# Shaping an antibody Fv against a Microvirga DUF2283 protein

The starting design is an antibody Fv whose loops rest on strands and adjoining loops of its target, a DUF2283 domain-containing protein from Microvirga. All structures and binding effects described here are predicted by a model, not measured in a laboratory.

Target sequence: MRTARESITFDHPFSLTAVDKLQPAGTYAVDIDEELIEGLSFLVYRRIATTIYLPLHQGNHGSVQAIRVDPQELAAAHQETPPA

Starting design: VH: DVQLQESGPSLVKPSQTLSLTCSVTGDSITSDDWSWIRKFPGNRLEYMGFVTDSGKARYNPSLKSRISITRDTSKNQYYLDLNSVTTEDTATYYCANWEGDYWGQGTLVTVSA VL: DIVLTQSPATLSVTPGNSVSLSCRASQSISNFLHWYQQKSHESPRLLIKYASTLESGIPSRFSGSGSGTDFTLSINSVETEDFGMYFCQQVYYVHKTFGGGTKLEIK

Predicted starting complex, target first:
């Protein structure tokens, strides 16, 4: 089992089902937890959890909220052009 | 308390590279994203670009071929390089964090023969 | 690019009176707009985030409103330290842009 920390930049505001508010454009930390699938002839990892860290609102410096997200939802939100 | 300070030359000749340093104290530069902004004569502000906590940078498209923003986490500094300057690049240059809570004092750079 | 048009370019006011400054975006930006103040020989100071959220340490006589394309910064009972430049900034795209500014000056 391993965790990869990634940075994802959203060029525009985005939505996640787990939160009500439209999230600002900017760069976000994402943790991807993976486990090795044993018994194959080559190394294969599968994702078991994806967590995005969203800043807590207003006047609370450095605080973040860890949000478990569906990786397909996150990828779709990252590629999406927001409606006008 | 977080403080930012710009440093670098106040006079640069046309066609040269303008190089500025932002020194950050009171917090690690790995805990935020960091920007360069400039103010032209006549009070027009331009957002130039930013560098992320992972060291990747994004640039205003109007500057993309001329601008580089980098950092040195061991010195807690980040940098602006603007290539091939002209007199139109004369401005006061500011460093700031991503959200705009903290700004440097600004440094005037004049581009003149 | 998202263009922000601020009006008026200059606003003269007697201290104690109230004013409103306008910022209009060339496309809808929801509430993703910030307001800055810049006094002579000072750095910009963040006043309002996300159209209406007052930044910590900013006097309550400042307020922001609007959504979409039309935004307003209001100053109730202007004080002498409030004179200077005011800029709106869109934060809808990562390639942020500023308005042209409104100068608030003593009448």
């Amino acid at each position: 089992m391993r965790t990869a920390r990634e940075s994802i930049t959203f060029d525009h505001p985005f939505s996640l089902t787990a939160v009500d508010k439209l999230q600002p454009a900017g760069t976000y930390a994402v943790d991807i937890d993976e486990e090795l699938i044993e018994g194959l002839s080559f190394l294969v990892y599968r994702r078991i959890a994806t967590t995005i860290y969203l800043p807590l609102h207003q006047g609370n410096h450095g605080s973040v909220q860890a949000i478990r997200v569906d990786p397909q939802e996150l990828a779709a939100a990252h590629q999406e052009t927001p409606p006008a | 308390d977080v403080q930012l300070q710009e440093s670098g030359p106040s006079l640069v000749k046309p066609s040269q590279t303008l190089s500025l340093t932002c020194s950050v104290t009171g917090d690690s530069i790995t805990s935020d994203d960091w920007s360069w902004i400039r103010k032209f004569p006549g009070n027009r502000l331009e957002y130039m670009g930013f560098v992320t906590d992972s060291g990747k940078a994004r640039y205003n498209p109007s500057l993309k071929s001329r601008i580089s923003i980098t950092r040195d986490t061991s010195k807690n500094q980040y940098y602006l390089d603007l290539n091939s300057v002209t007199t139109e690049d004369t401005a006061t240059y500011y460093c700031a964090n991503w959200e705009g809570d903290y700004w440097g004092q600004g440094t005037l750079v004049t581009v003149s023969a | 690019d998202i263009v922000l048009t601020q009006s008026p370019a200059t606003l003269s006011v007697t201290p104690g009176n109230s004013v409103s400054l306008s910022c209009r975006a060339s496309q809808s930006i929801s509430n993703f707009l910030h307001w800055y103040q810049q006094k002579s020989h000072e750095s910009p100071r963040l006043l309002i985030k996300y159209a209406s959220t007052l930044e910590s340490g900013i006097p309550s006589r400042f307020s922001g409103s609007g959504s979409g394309t039309d935004f307003t910064l209001s100053i109730n009972s202007v004080e002498t330290e409030d004179f200077g430049m005011y800029f709106c900034q869109q934060v809808y795209y990562v390639h942020k842009t500023f308005g042209g500014g409104t100068k608030l000056e003593i009448k």

Numbering runs sequentially along each chain, and binder residues are labelled heavy or light. On the target's strands, heavy Asp53 hydrogen-bonds to Ser7, heavy Thr52 meets Thr27, and heavy Trp98 covers Gly26. Heavy Arg58 crosses target Thr9 and forms a salt bridge with target Asp11. The light chain engages the target loops containing Asp11, His12, Pro13, Leu22 and Pro24. This design is the first running best.

## Trial 1: heavy T52F and W98F, light V94Y

Heavy Thr52 and Trp98 touch target Thr27 and Gly26, respectively, while light Val94 shares a backbone hydrogen bond with target Asp11. The replacements rank far worse. The model cannot place the variant reliably, so no single cause can be identified.

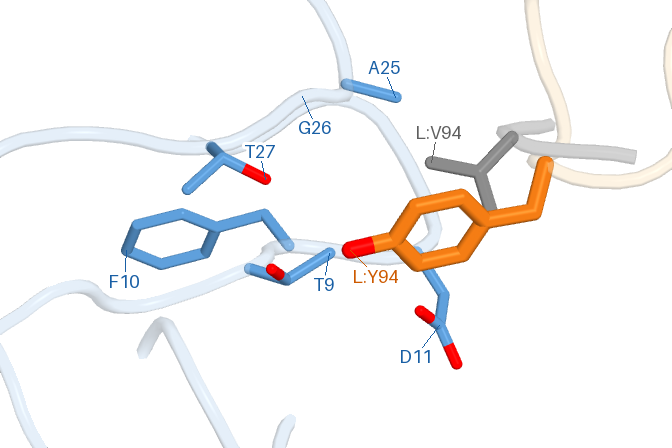
Light V94Y is overlaid on the earlier pose, with the old side chain gray, the new one orange, and target residues including Asp11 blue. Dashes in these pictures mark polar contacts in a single prediction; the description keeps to bonds found in a majority of the models.

## Trial 2: light F32V, Y50A and V94T

Light Phe32 lies against target Pro13, Leu22 and Pro24, light Tyr50 against target Pro24, and light Val94 against target Asp11. The set is computed to be strongly unfavorable, with no dependable pose. Aromatic rings fit well against proline, so removing them may cost useful packing.

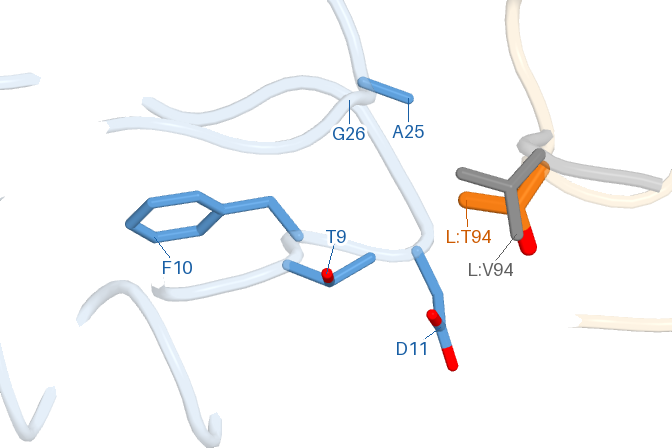
Light V94T is overlaid on the earlier pose near target Phe10 and Asp11.

## Trial 3: heavy D53E, light Y50S and Y92D

Heavy Asp53 bonds to target Ser7, and light Tyr50 and Tyr92 cover target Pro24 and Pro13. By the model, this variant is much less likely to bind. Its placement is uncertain, but small polar side chains plausibly make poor covers for prolines.

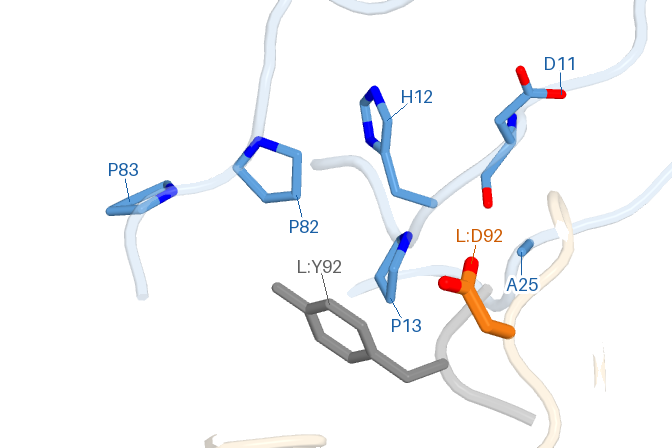
Light Y92D is overlaid on the earlier pose near target His12 and Pro13.

## Trial 4: heavy S54P and R58G, light Y92F

Heavy Ser54 grazes target Ser7, heavy Arg58 pairs with target Asp11, and light Tyr92 meets target Pro13. The combination is predicted to destabilize the complex greatly, and no clear pose emerges. Glycine cannot form the salt bridge and proline restricts the CDR-H2 backbone, so either could contribute.

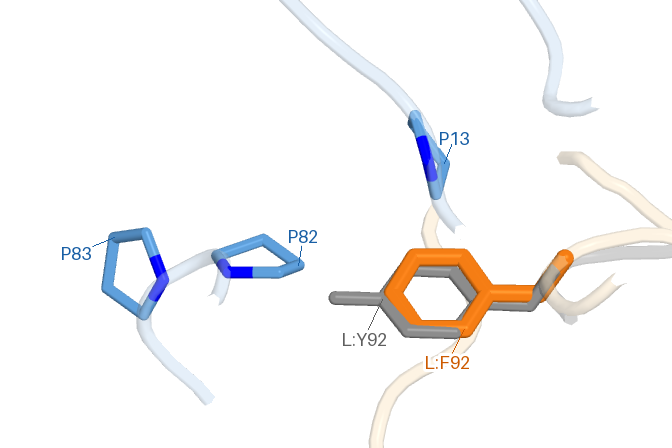
Light Y92F is overlaid on the earlier pose near target Pro13, Pro82 and Pro83.

## Trial 5: heavy D33L and R58G, light V94S

Heavy Asp33 brushes target Thr27, while heavy Arg58 and light Val94 both hold target Asp11. The variant ranks far worse and has no reliable placement. Stripping charge and packing from around target Asp11 is one possible explanation.

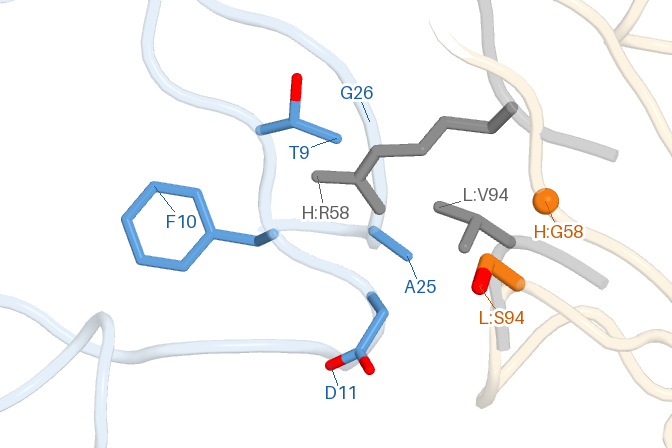
Light V94S and heavy R58G are shown with target Thr9, Phe10 and Asp11.

## Trial 6: heavy D33L and K56N, light V94S

Heavy Asp33, near target Thr27, and light Val94, on target Asp11, change as before, now alongside heavy Lys56, which has no consistent contact. The result is computed to be highly unfavorable, again without a trustworthy pose. Keeping heavy Arg58 is therefore insufficient in this combination.

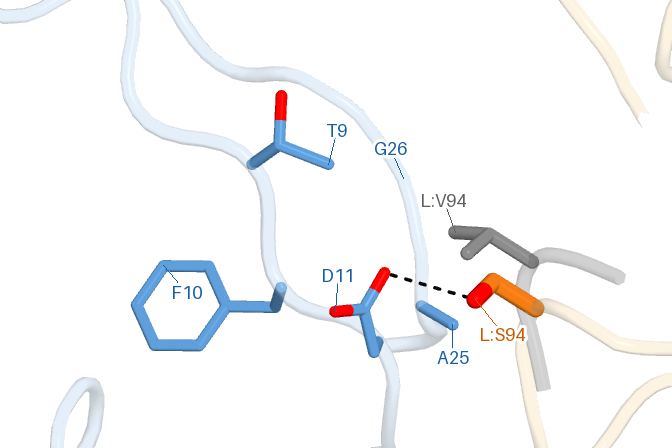
Light V94S is shown with target Phe10, Asp11 and Ala25.

## Trial 7: heavy W98L, light F32R and Y92G

Heavy Trp98 covers target Gly26, and light Phe32 and Tyr92 share target Pro13. Replacing these rings is predicted to destabilize the complex severely. The geometry is unresolved, though lost aromatic surface and a charge beside a nonpolar patch are both plausible costs.

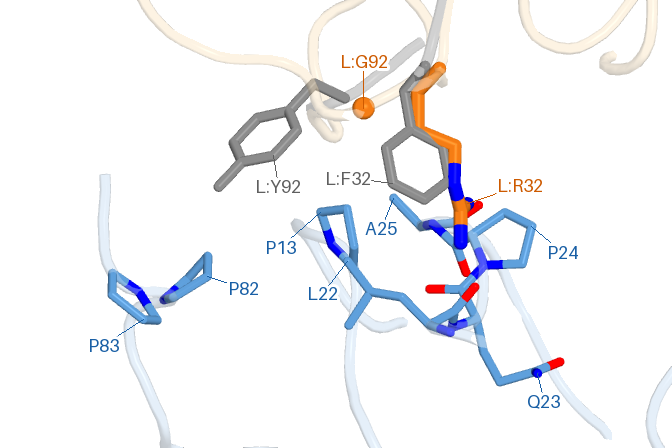
Light F32R and Y92G are overlaid on the earlier pose near target Pro13, Leu22 and Pro24.

## Trial 8: heavy D53H, light F32W and V91L

Heavy Asp53 bonds to target Ser7, light Phe32 occupies the target's proline patch, and light Val91 skims target Ala25. The variant ranks far worse. All three side chains grow, suggesting crowding, but there is no firm pose to confirm it.

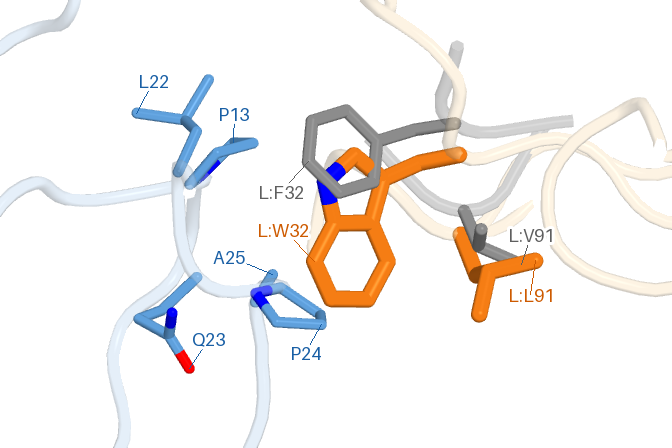
Light F32W and V91L are overlaid on the earlier pose near target Pro13, Pro24 and Ala25.

## Trial 9: heavy R58I and Y102F, light Y50W

Heavy Arg58 engages target Thr9 and Asp11, heavy Tyr102 has no lasting contact, and light Tyr50 rests on target Pro24. The model finds this variant far less likely to bind. Heavy Ile58 scarcely reaches target Thr9 and lacks the salt bridge, while light Trp50 leaves the proline for target Gln58 and Gly59. Either loss could matter.

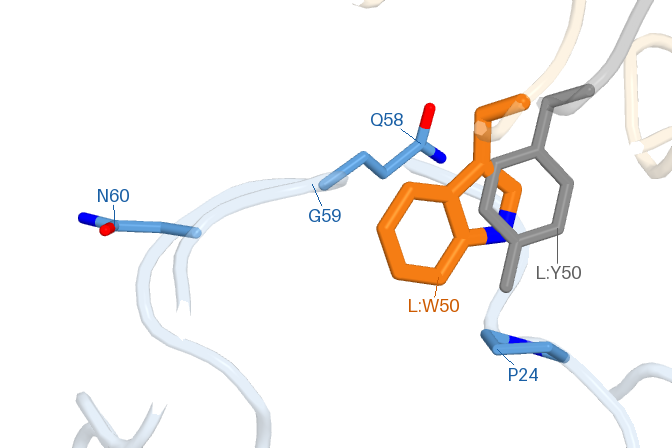
Light Y50W is shown with target Pro24, Gln58 and Gly59.

## Trial 10: heavy D53Y

Heavy Asp53, in CDR-H2, hydrogen-bonds to target Ser7. Tyrosine ranks better and is carried forward in the new running best. Its ring spreads over target Ser7, Thr27 and Ala29, while heavy Ser54 gains a hydrogen bond to target Ser7. These small strand residues probably offer a shallow surface that a ring covers better than a short carboxylate.

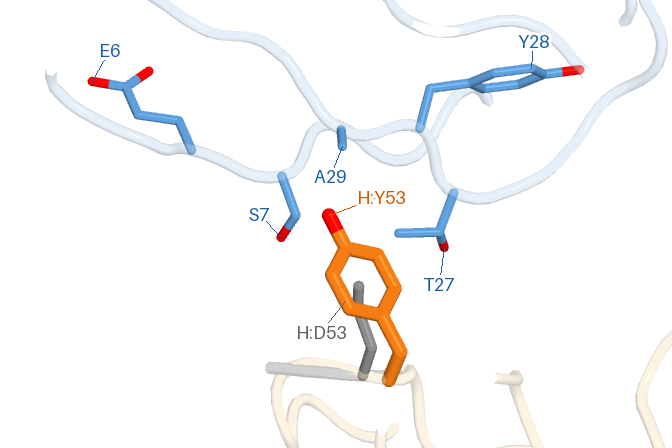
Heavy D53Y is shown with target Ser7, Thr27 and Ala29.

## Trial 11: heavy D33V

Heavy Asp33, in CDR-H1, makes only glancing contact with target Thr27. Valine is computed to be strongly unfavorable. It settles against that threonine, but the binder's pose shifts. The aspartate may help position the binder in a way that closer nonpolar contact cannot replace.

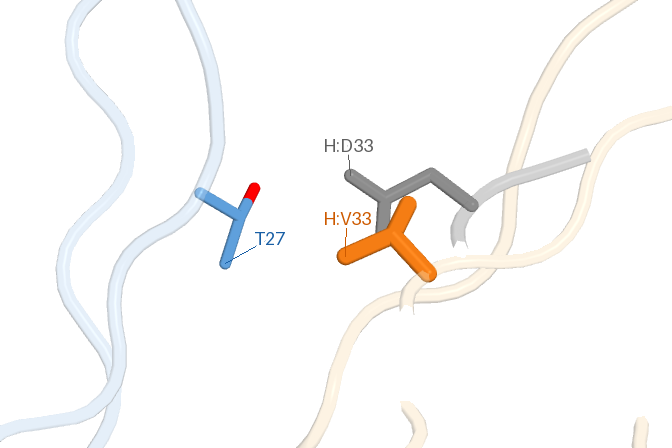
Heavy D33V is shown with target Thr27.

## Trial 12: heavy T52S

Heavy Thr52 rests on target Thr27, and serine removes its methyl group. The variant ranks about the same and is not kept. Heavy Ser52 retains the contact, and hydrogen bonds appear from heavy Tyr53 to the target Ala29 backbone and from heavy Lys56 to target Ser7. Light Tyr92 and Tyr93 lose contact with target His12 and Asp11, respectively, perhaps cancelling the gains.

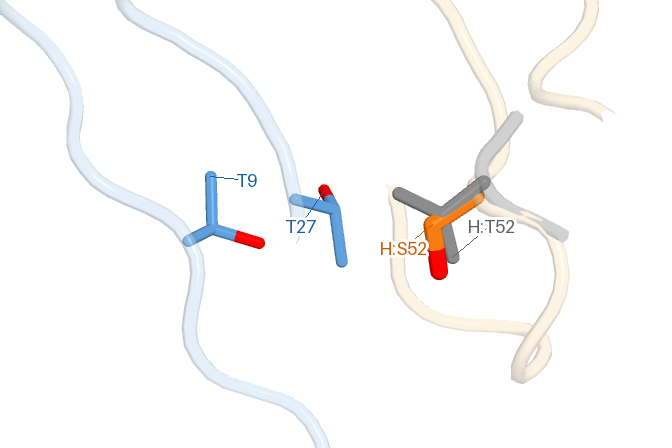
Heavy T52S is shown with target Thr9 and Thr27.

## Trial 13: heavy D32N and T52S, light Y50Q

In the running best, heavy Asp32 touches target His61, heavy Thr52 target Thr27, and light Tyr50 target Pro24. The replacements are predicted to stabilize the complex, and all three join heavy D53Y in the running best.

Heavy Asn32 now meets target Asn60, and heavy Ser31 and Asp33 form backbone-to-backbone hydrogen bonds with target His61 and Gly59. Heavy Ser52 stays on target Thr27, while light Gln50 only grazes target Pro24. The pairing of CDR-H1 with this target loop likely supplies the gain. Heavy T52S was neutral alone, but no individual replacement can take the credit.

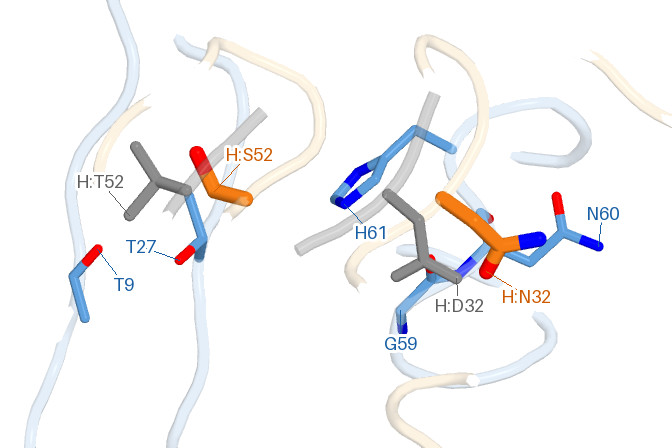
Heavy D32N and T52S are shown with target Thr27, Gly59, Asn60 and His61.

## Trial 14: heavy D33L, W98Y and D101E

Heavy Asp33 now bonds to target Gly59 and His61, heavy Trp98 spans target Gly26, Gln58 and Gly59, and heavy Asp101 has no steady partner. The variant ranks far worse.

Heavy Leu33 moves to target Thr27, heavy Tyr98 keeps only target Gly26, and heavy Glu101 skims target Gly59 and Asn60. Heavy Ser31 and Asn32 release that loop and heavy Tyr53 leaves target Ser7, although light Lys49 gains a hold on target Gln58. The undoing of the CDR-H1 pairing probably outweighs that gain.

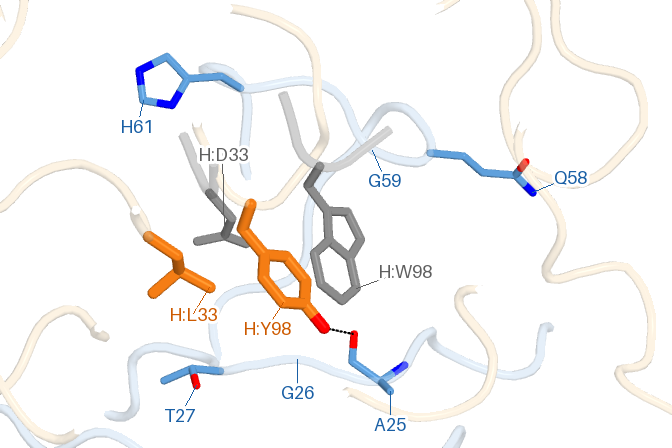
Heavy W98Y and D33L are shown with target Gly26, Thr27, Gly59 and His61.

## Trial 15: heavy D33S and E99T, light Y92F

Heavy Asp33 holds target Gly59 and His61, heavy Glu99 brushes target Gln58, and light Tyr92 covers target Pro13. By the model, the variant is much less likely to bind, and its placement is unclear. Serine may be too short to reproduce the aspartate's bond to target His61.

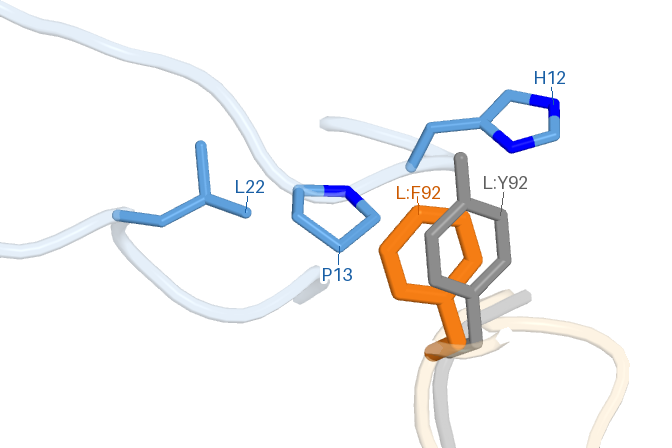
Light Y92F is overlaid on the earlier pose near target His12, Pro13 and Leu22.

## Trial 16: heavy D33N, light F32W and Y93H

Heavy Asp33 bonds to target His61, light Phe32 sits on the proline patch, and light Tyr93 lies along target Asp11 and His12. The set is predicted to destabilize the complex greatly, leaving no convincing pose. Lost charge or altered ring size could be responsible, but these effects are not separated.

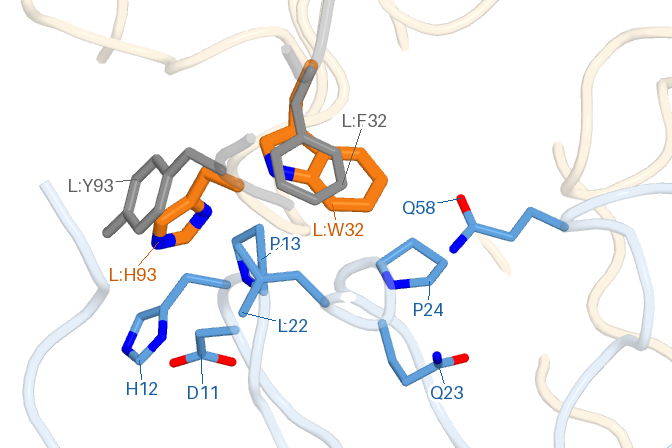
Light F32W and Y93H are shown with target Asp11, His12, Pro13 and Pro24.

## Trial 17: light Y93F

Light Tyr93, in CDR-L3, contacts target Asp11 and His12. Removing its hydroxyl is computed to be roughly neutral, so the running best stays. Light Phe93 keeps target His12 and trades target Asp11 for Pro82, suggesting that the hydroxyl is dispensable.

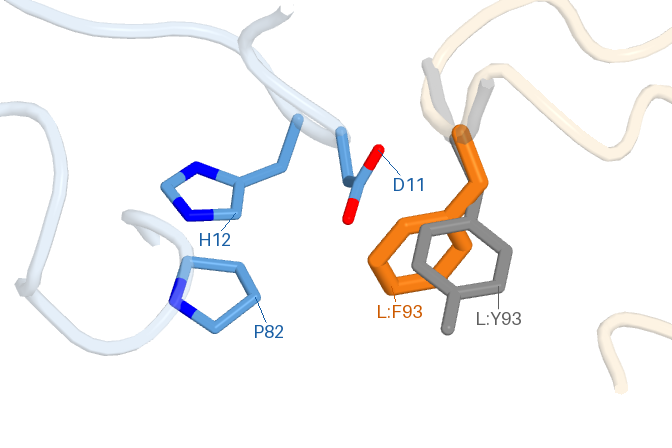
Light Y93F is shown with target Asp11, His12 and Pro82.

## What the target asks of a binder

The overall best is the trial 13 design, carrying heavy D32N, T52S and D53Y and light Y50Q. It ranks far better than the start, with moderate confidence in its predicted interface.

Final design: VH: DVQLQESGPSLVKPSQTLSLTCSVTGDSITSNDWSWIRKFPGNRLEYMGFVSYSGKARYNPSLKSRISITRDTSKNQYYLDLNSVTTEDTATYYCANWEGDYWGQGTLVTVSA VL: DIVLTQSPATLSVTPGNSVSLSCRASQSISNFLHWYQQKSHESPRLLIKQASTLESGIPSRFSGSGSGTDFTLSINSVETEDFGMYFCQQVYYVHKTFGGGTKLEIK

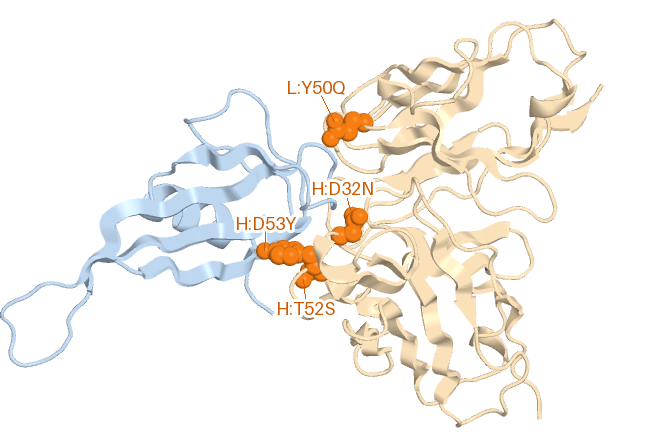
The final complex shows the target in pale blue and the binder in pale orange, with side chains that differ from the start as orange spheres.

On the target's strands, the predictions favor an aromatic heavy Tyr53 over target Ser7, Thr27 and Ala29, a small hydroxyl side chain at heavy 52, and polar heavy Ser54 and Lys56 bonding to target Ser7. Along the target loop from Gln58 to His61, they favor backbone pairing through heavy Ser31 and Asp33, with neutral heavy Asn32 between them and the broad ring of heavy Trp98 alongside.

Around target Asp11, the favored design keeps positively charged heavy Arg58 and compact, nonpolar light Val94. Aromatic light Phe32 and Tyr92 cover the proline patch, and light 93 accepts tyrosine or phenylalanine.

The predictions argue against replacing heavy Asp33, most directly with valine. They also discourage removing heavy Arg58, shrinking heavy Trp98, or changing light Phe32, Tyr92 or Val94, although that evidence comes only from combined replacements.